The surface covered by the binder was a largely hydrophobic patch of β-strands, bordered by loops and helices bearing aromatic and charged side chains. It belonged to the rhodanese domain of the probable molybdopterin-synthase adenylyltransferase from Porphyra purpurea, and the binder was a nanobody (VHH). Nothing was measured experimentally; all structures and effects on binding were predicted by computation.

Target sequence: NSFKYIILDVRSKEEYEESHLDKAVNLPIKDMKKRYYSDLNLQDKISFIYCSVDSRSIFAYNFLRKQEFKVIRVKGGLSSWTNIIGNEKL

Starting nanobody: EVQLLESGGGEVQPGGSLRLSCAASGFISNIQAMSWYRQAPGKQREWVSVILSNGATFYAESVKGRFTISRDNAKNTLYLQMSSLRAEDTAVYYCYSLKLVNPASGYFKEYWGQGTLVTVKP

Structure prediction before any mutation:
């Protein structure tokens, strides 16, 4: 079966180009507000949203969730992707 | 490794109800999403519903209002409560989980169950 998730880096293009999660796709907030994501086919995917450590991922989550996309936010940004073994939630 | 075992399939009349279960076992930490997919004979596998680790649920348009996805975290079991069943719901239903294996690289791994058959009589 085809791959059913996408990792969205909602930081600026400059931040993304400096470093990012390996398979992440850059969708800066300004482009998201303009709906420049139609070619990502988000309706068919689970979208994992991250940024550095700030409110951009919160905005992105709320923006996409209101449009009923399947989204989950990575709390605390890039360095917080390590899941806490023993404190797992589903 | 994650193992997924579905149960609860069977035959039902139109308008009837079934509850599917999917027991997850093994190394189940870091599961970010669990879903139901289905495949009718001669058709491509299609997404039915998902529950995310934050508790949010989503449904394909064809099942909204009739199916309810839920999860019992204590039992590590995913459910699909199906009601108002129609002939077009006949399919093998697959449990799916998406696990974050390596956060530094964003590496995810997908796990599939073997499926449970649901037959809605014409």
């Amino acid at each position: 079966n085809s791959f059913k998730y996408i990792i969205l880096d909602v930081r600026s293009k400059e931040e993304y180009e400096e470093s990012h999660l390996d398979k992440a796709v850059n969708l800066p907030i300004k482009d998201m507000k303009k709906r420049y994501y139609s070619d990502l086919n988000l309706q068919d995917k689970i979208s994992f949203i991250y940024c550095s450590v700030d409110s951009r991922s919160i905005f992105a989550y709320n923006f996409l969730r209101k449009q009923e996309f399947k989204v989950i936010r990575v709390k605390g940004g890039l360095s917080s992707w390590t899941n806490i073994i023993g404190n797992e939630k589903l | 490794e994650v193992q997924l075992l579905e149960s609860g399939g069977g035959e039902v009349q139109p308008g009837g109800s079934l509850r599917l279960s999917c027991a997850a076992s093994g190394f189940i930490s870091n599961i970010q999403a669990m879903s139901w997919y289905r495949q009718a004979p001669g058709k491509q596998r299609e997404w039915v519903s998902v529950i995310l680790s934050n508790g949010a649920t989503f449904y394909a348009e064809s099942v909204k209002g009739r199916f309810t996805i839920s999860r019992d975290n204590a039992k590590n079991t995913l459910y699909l409560q199906m009601s108002s069943l129609r002939a077009e719901d006949t399919a093998v239903y697959y449990c799916y989980s998406l696990k974050l294996v390596n956060p530094a690289s964003g590496y995810f791994k997908e796990y599939w169950g073997q499926g449970t058959l649901v037959t809605v009589k014409p």

Residues were numbered sequentially along each chain, without an antibody numbering scheme. In the starting model, the nanobody's CDR2 lay against the target around I46, R65 and K70, while CDR3 reached target Y5, I7, F48 and W81. Each mutant was made from, and compared with, the parent sequence, meaning the best design up to that point.

The first mutant carried P103Q, replacing a CDR3 proline that rested against target W81. The edit was predicted to be harmless but brought no gain, so it was not kept. Glutamine also lay against W81, suggesting that this contact did not require a proline ring. Elsewhere, nanobody Y37 lost contact with target K4.

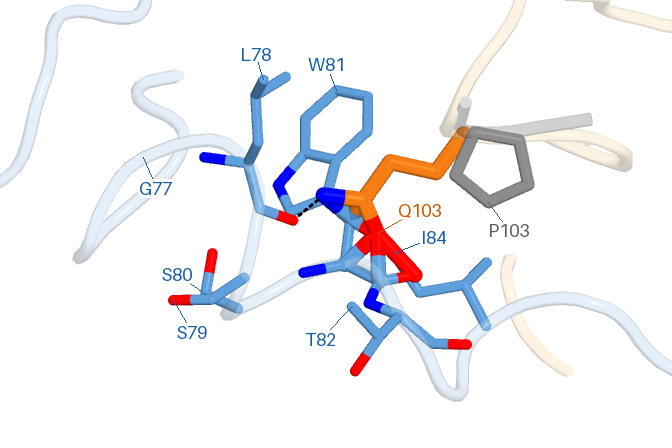
P103Q is shown near target W81 and T82, with the old side chain gray, the new one orange and target residues blue. Dashes in these pictures mark polar contacts in a single prediction; the discussion ignores those that don't recur across predictions.

The next mutant combined F58N in CDR2 with S105T in CDR3. F58 had packed against target R65, F69 and K70, while S105 shared a backbone-to-backbone hydrogen bond with target D22. Together the edits were predicted to be harmful, and both were dropped. The mutant could not be placed reliably on the target. Loss of the aromatic ring was a plausible cause, but this pair alone could not assign the blame.

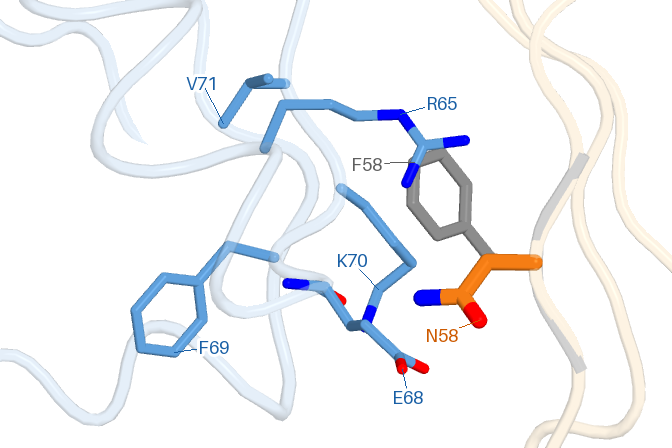
F58N is overlaid on the parent's pose beside target R65, F69 and K70.

S105T was then tested alone, at the serine whose backbone bonded to target D22. The prediction was a harmless change with no advantage, and the parent sequence stood. Threonine kept the hydrogen bond, as a backbone interaction often allows, and added packing against D22, while nanobody Y37 again left target K4. This pointed to F58N as the likelier problem in the preceding pair.

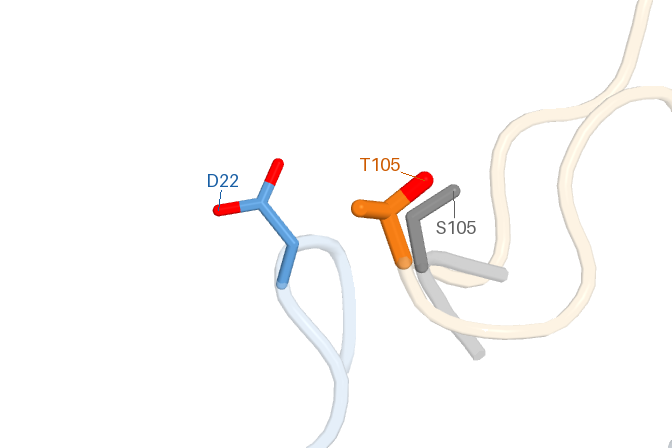
S105T is shown next to target D22.

In CDR2, S53F put a phenylalanine in place of a serine that only grazed target I72. This was predicted to be harmful and was set aside. No dependable bound structure emerged, so there were no new contacts to inspect; the large, rigid ring may have been a poor fit for the space available.

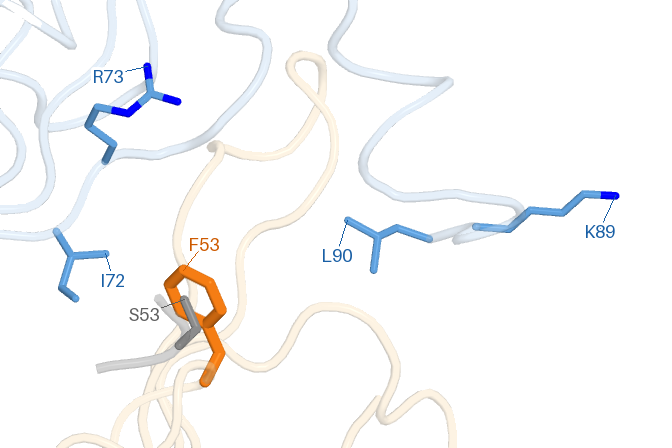
S53F is drawn with target I72, R73, K89 and L90.

Two CDR3 edits, V101I and F108L, came together. V101 had no lasting contact with the target, whereas F108 sat against target Y5, I7 and F48. The combination was predicted to be helpful, and this mutant became the parent sequence. The nanobody shifted, with L108 retaining the same partners and adding a hydrogen bond from its backbone to Y5. I101 still made no steady contact. The smaller leucine may have let the loop settle against the strand, although neither edit was tested alone.

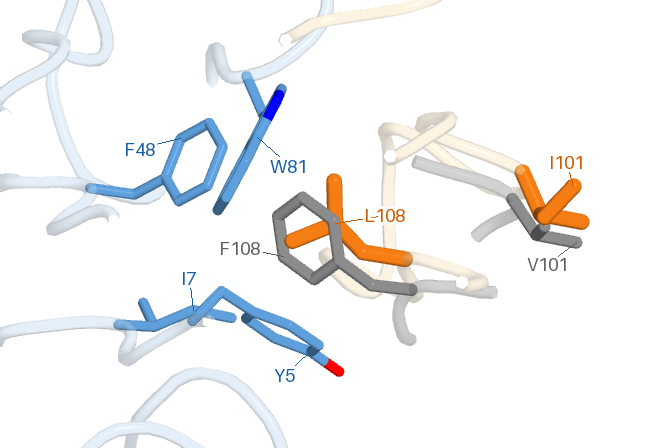
F108L and V101I are shown with target Y5, I7, F48 and W81.

N30E in CDR1 was paired with N54I in CDR2. Both asparagines had been at the fringe, N30 brushing target I85 and N54 brushing target Y61 and V71. The pair was predicted to be very harmful and was discarded. It gave no trustworthy pose, and such faint original contacts did not explain so large an effect. Asparagine often supports tight turns, so altered loop shape was one possibility.

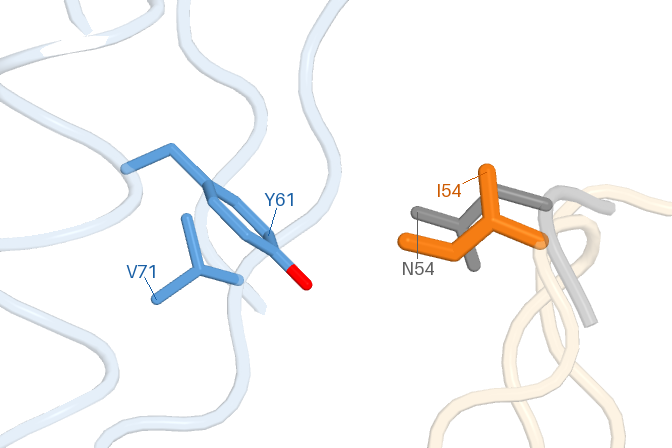
N54I appears beside target Y61 and V71.

Y96M changed a tyrosine at the base of CDR3 that had no consistent target contact in the parent sequence. The predicted effect was strongly harmful, and tyrosine stayed. The mutant had no well-defined position on the target, and the contacts offered no explanation. The ring may have helped support the loop or the neighboring framework.

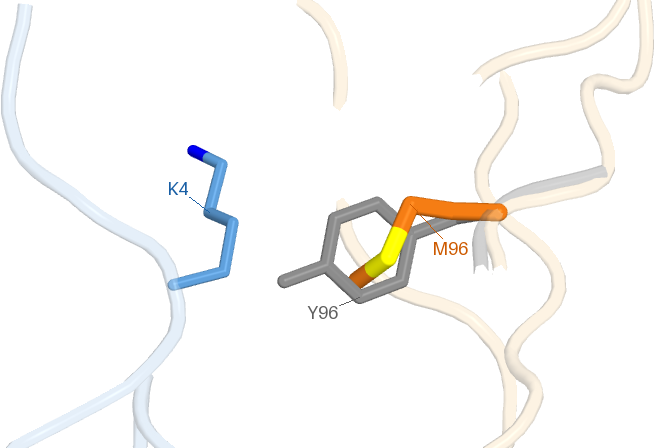
Y96M is superimposed on the parent's pose near target K4.

Another mutant joined I31F in CDR1 to P103E in CDR3. I31 had no stable partner on the target, while P103 now leaned on target W81 and T82. Predicted to be harmful, these edits were not carried forward. The binding geometry was uncertain. Either extra bulk within CDR1 or a negative charge beside the tryptophan could have been responsible.

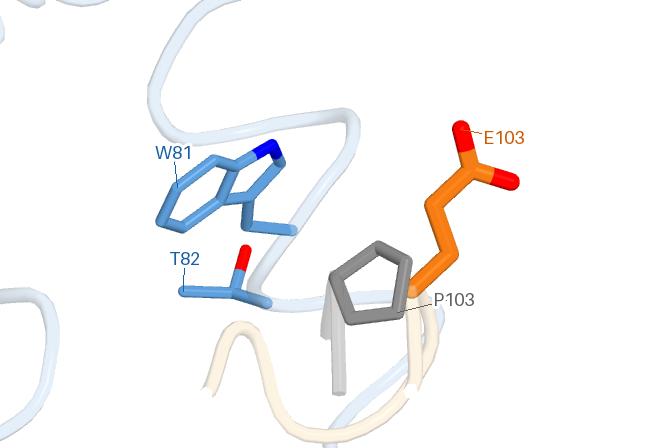
P103E is shown with target W81 and T82.

F58N was next made by itself, removing the ring that lay across target R65, F69 and K70. It was predicted to be very harmful, so phenylalanine was retained. No reliable complex was obtained, but this time the effect belonged to a single edit. Arginine and lysine have long hydrocarbon stems beneath their charged tips, and a phenyl ring probably covered these better than a short, polar asparagine could.

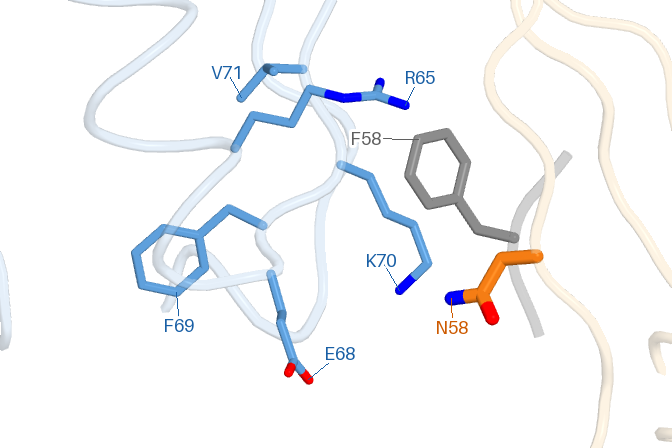
F58N is drawn among target R65, E68, F69, K70 and V71.

A56D in CDR2 and G106F in CDR3 enlarged two small residues. A56 had only skimmed target R65, and G106 had scarcely reached target I7 and W81. The edits were predicted to be helpful, and both entered the parent sequence. D56 formed a salt bridge with R65 and a hydrogen bond to target Y61, while F106 nestled against target I7, F48, V74 and W81. Each seemed to suit its surroundings, an acid beside a basic helix residue and a ring on a hydrophobic patch, but their shares of the gain could not be separated.

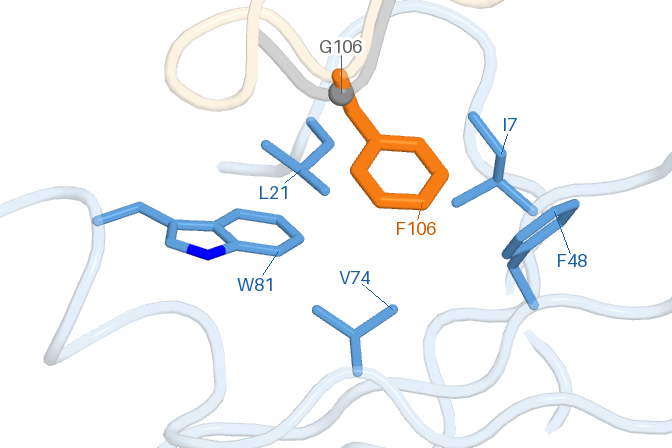
G106F is shown with target I7, L21, F48, V74 and W81.

F106R and L108Y then altered two nearby CDR3 positions. F106 had covered target I7, F48, V74 and W81, and L108 had touched target Y5 and F48. This mutant was rejected, with edits predicted to be severely harmful. It could not be positioned with confidence. Burying arginine's charge among nonpolar residues would likely be costly, and tyrosine may have crowded the space that leucine occupied.

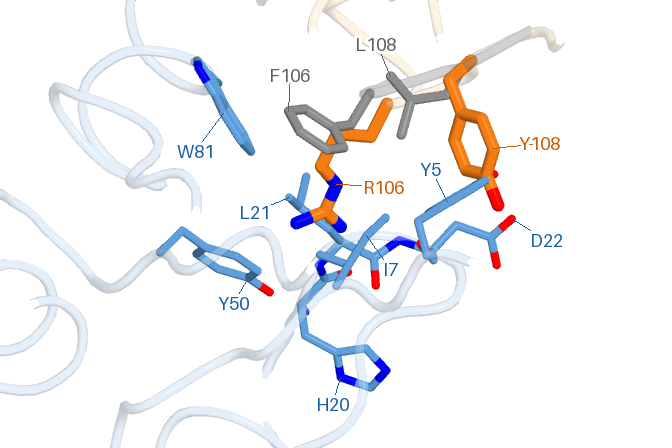
F106R and L108Y are laid onto the parent's pose near target Y5, I7, L21 and W81.

P103I returned to the CDR3 proline, which by now made only glancing contact with target W81. The edit was predicted to be harmless, leaving the design about level, and was not adopted. Isoleucine merely brushed target V74 and W81, and nanobody F58 lost a contact with target E68. As with glutamine earlier, the side chain here seemed to contribute little.

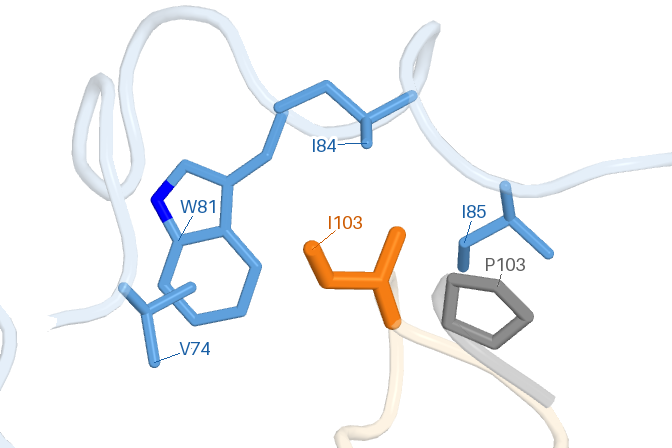
P103I appears with target V74, W81, I84 and I85.

S53I offered a different replacement for the CDR2 serine at the edge of target I72. It was predicted to be very helpful and joined the parent sequence. Isoleucine packed against I72, and other contacts appeared: nanobody L98 met target I46, and nanobody E110 lay against target K4 and hydrogen-bonded to its backbone. A compact, branched side chain apparently filled a gap left by serine. The contrast with S53F suggested that shape mattered as well as hydrophobicity, although that edit had been made in an earlier parent sequence.

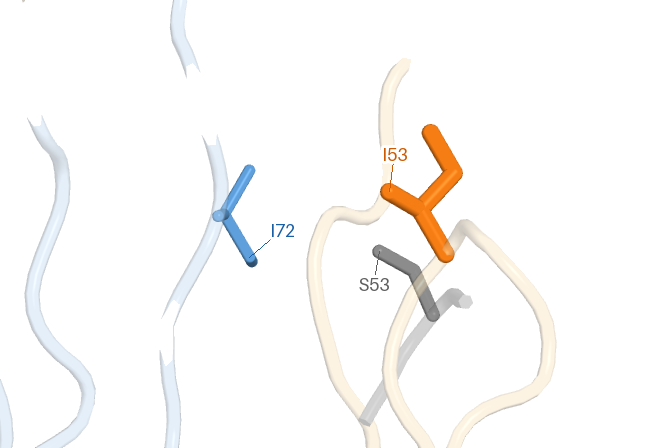
S53I is shown beside target I72.

Y96V and A104G both shortened CDR3 residues. Y96 now rested on target K4, and A104 lightly touched target I85. The prediction for the pair was harmful, leaving the parent sequence unchanged. In a shifted pose, V96 met target F3 and G104 had no steady partner. Nanobody Y37 moved from target K4 to S2, and nanobody Y107 reached target L90, but nanobody W47 and F58 lost target K70 and R65, respectively. The new contacts apparently did not compensate for those given up.

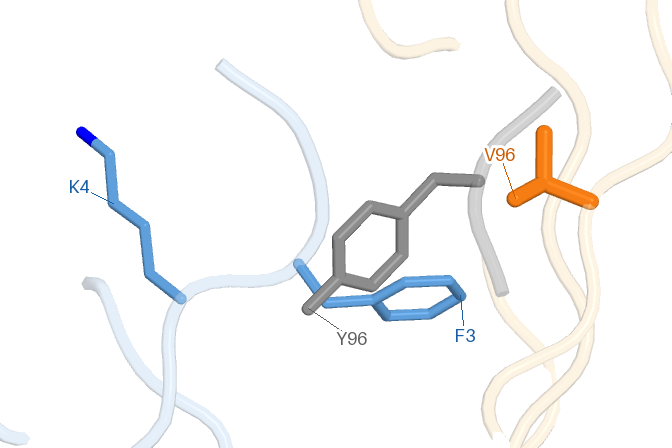
Y96V is drawn with target F3 and K4.

N30G in CDR1 was combined with E110D in CDR3. N30 had no persistent target contact, while E110 lay along target F3, K4 and Y5 and bonded to the K4 backbone. These edits were predicted to be harmful and were left out. Neither new residue held a steady contact, the pose moved, and nanobody L98 and L108 parted from target I46 and I7, respectively. Aspartate kept the charge but may have lacked glutamate's reach; added flexibility from glycine could also have contributed.

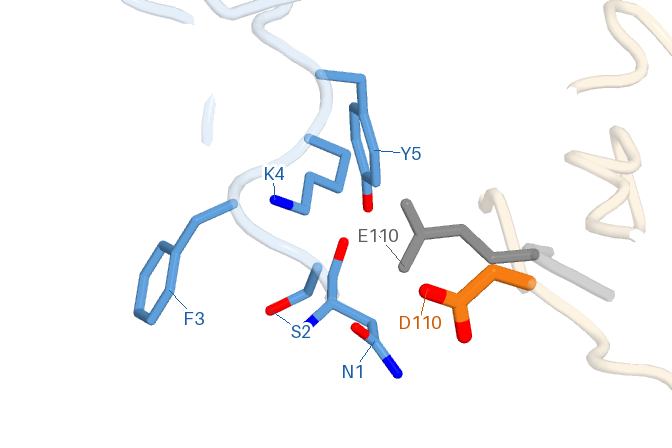
E110D is shown near target residues N1 through Y5.

E110D was also paired with Q32I in CDR1. Q32 had sat against target F48, and E110 against target F3, K4 and Y5. Here the predicted outcome was very harmful, and neither edit was kept. I32 still touched F48, but D110 hydrogen-bonded to target S2 in a displaced pose. Despite new contacts with target F3, R65 and V71, nanobody Y37 and Y96 both lost target K4, and nanobody L98 lost target Y5. Both aspartate mutants thus gave up the bond to the K4 backbone, which implicated side-chain length without isolating it.

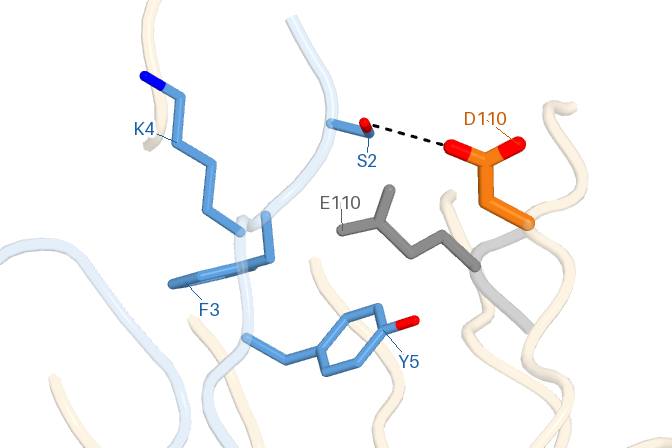
E110D appears alongside target S2, F3, K4 and Y5.

F58N in CDR2 was tried with A104R in CDR3. F58 had spanned target R65, E68, F69 and K70, while A104 just reached target I85. The combination was predicted to be highly harmful and was dropped. N58 kept K70 and hydrogen-bonded to the E68 backbone, and R104 only grazed target W81, T82 and N83. CDR3 also lost packing against target I7, I46 and W81. In line with F58N alone, a hydrogen bond seemed a poor substitute for the ring's broad coverage, though arginine may have added to the cost.

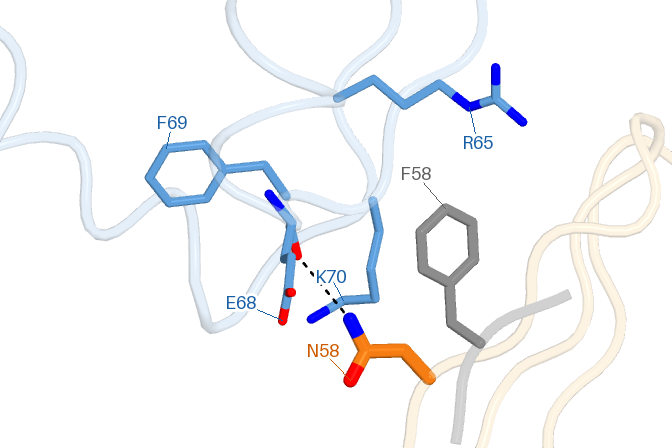
F58N is shown with target R65, E68, F69 and K70.

L98M and F106M placed methionines in CDR3. L98 had contacted target Y5, I46 and F48, and F106 had contacted target I7, L21, F48, V74 and W81. The exchange was predicted to be harmful, so the parent sequence was retained. M98 kept only F48, and M106 lost W81. As the pose shifted, the framework traded contact with target K4 for F3, nanobody Q32 reached target I72, and nanobody F58 left target R65 and E68. Flexible methionine, though nonpolar, probably matched the surface less well at one or both positions.

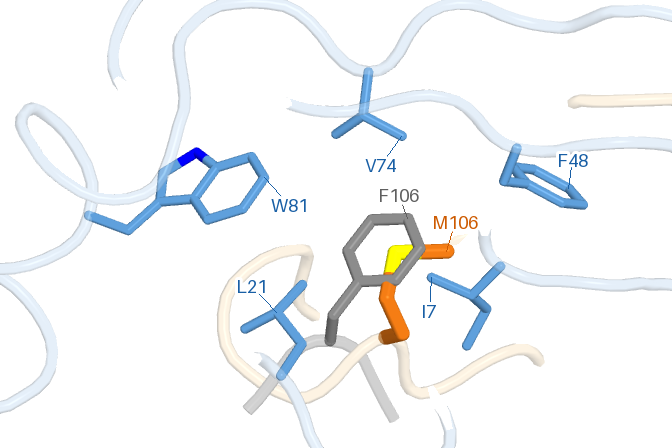
F106M is drawn among target I7, L21, F48, V74 and W81.

The best design overall carried S53I, A56D, V101I, G106F and F108L. It was predicted to be far better than the starting nanobody, and its interface was modelled with confidence.

Final sequence: EVQLLESGGGEVQPGGSLRLSCAASGFISNIQAMSWYRQAPGKQREWVSVILINGDTFYAESVKGRFTISRDNAKNTLYLQMSSLRAEDTAVYYCYSLKLINPASFYLKEYWGQGTLVTVKP

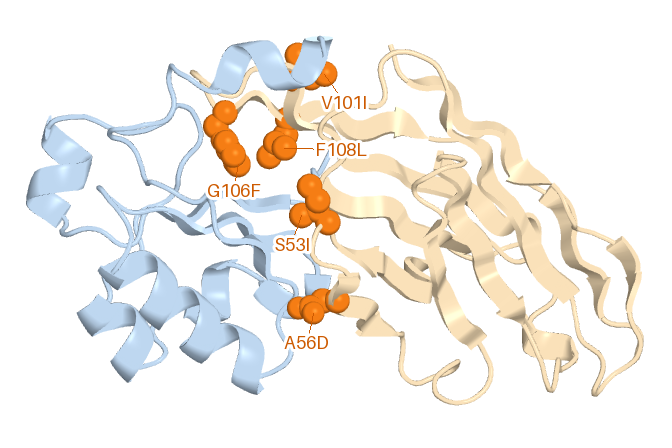
The whole final complex is shown with the target pale blue, the nanobody pale orange and the side chains that differ from the start as orange spheres.

Against this target, the predictions favored well-fitted hydrophobic side chains over the strands and adjoining loops. In CDR3, that meant an aromatic ring at 106 for target I7, L21, F48, V74 and W81, with leucines at 98 and 108 around target Y5 and F48. In CDR2, it meant isoleucine at 53 against target I72 and phenylalanine at 58 across target R65, E68, F69 and K70, both preferences supported by single edits. Nanobody Q32, Y37, W47, V50 and L52 supplied further packing.

At the rim, the predictions favored polar groups that could reach their partners: nanobody D56 for target R65, nanobody N54 and D56 for target Y61, and nanobody E110 for the backbone of target K4, with tyrosine kept nearby at 96. They argued against asparagine at 58, phenylalanine at 53 and methionine at 96. With less certainty, because the edits came in pairs, they also disfavored a positive charge at 106, tyrosine at 108, methionines at 98 and 106, isoleucine at 54 and a shorter acid at 110.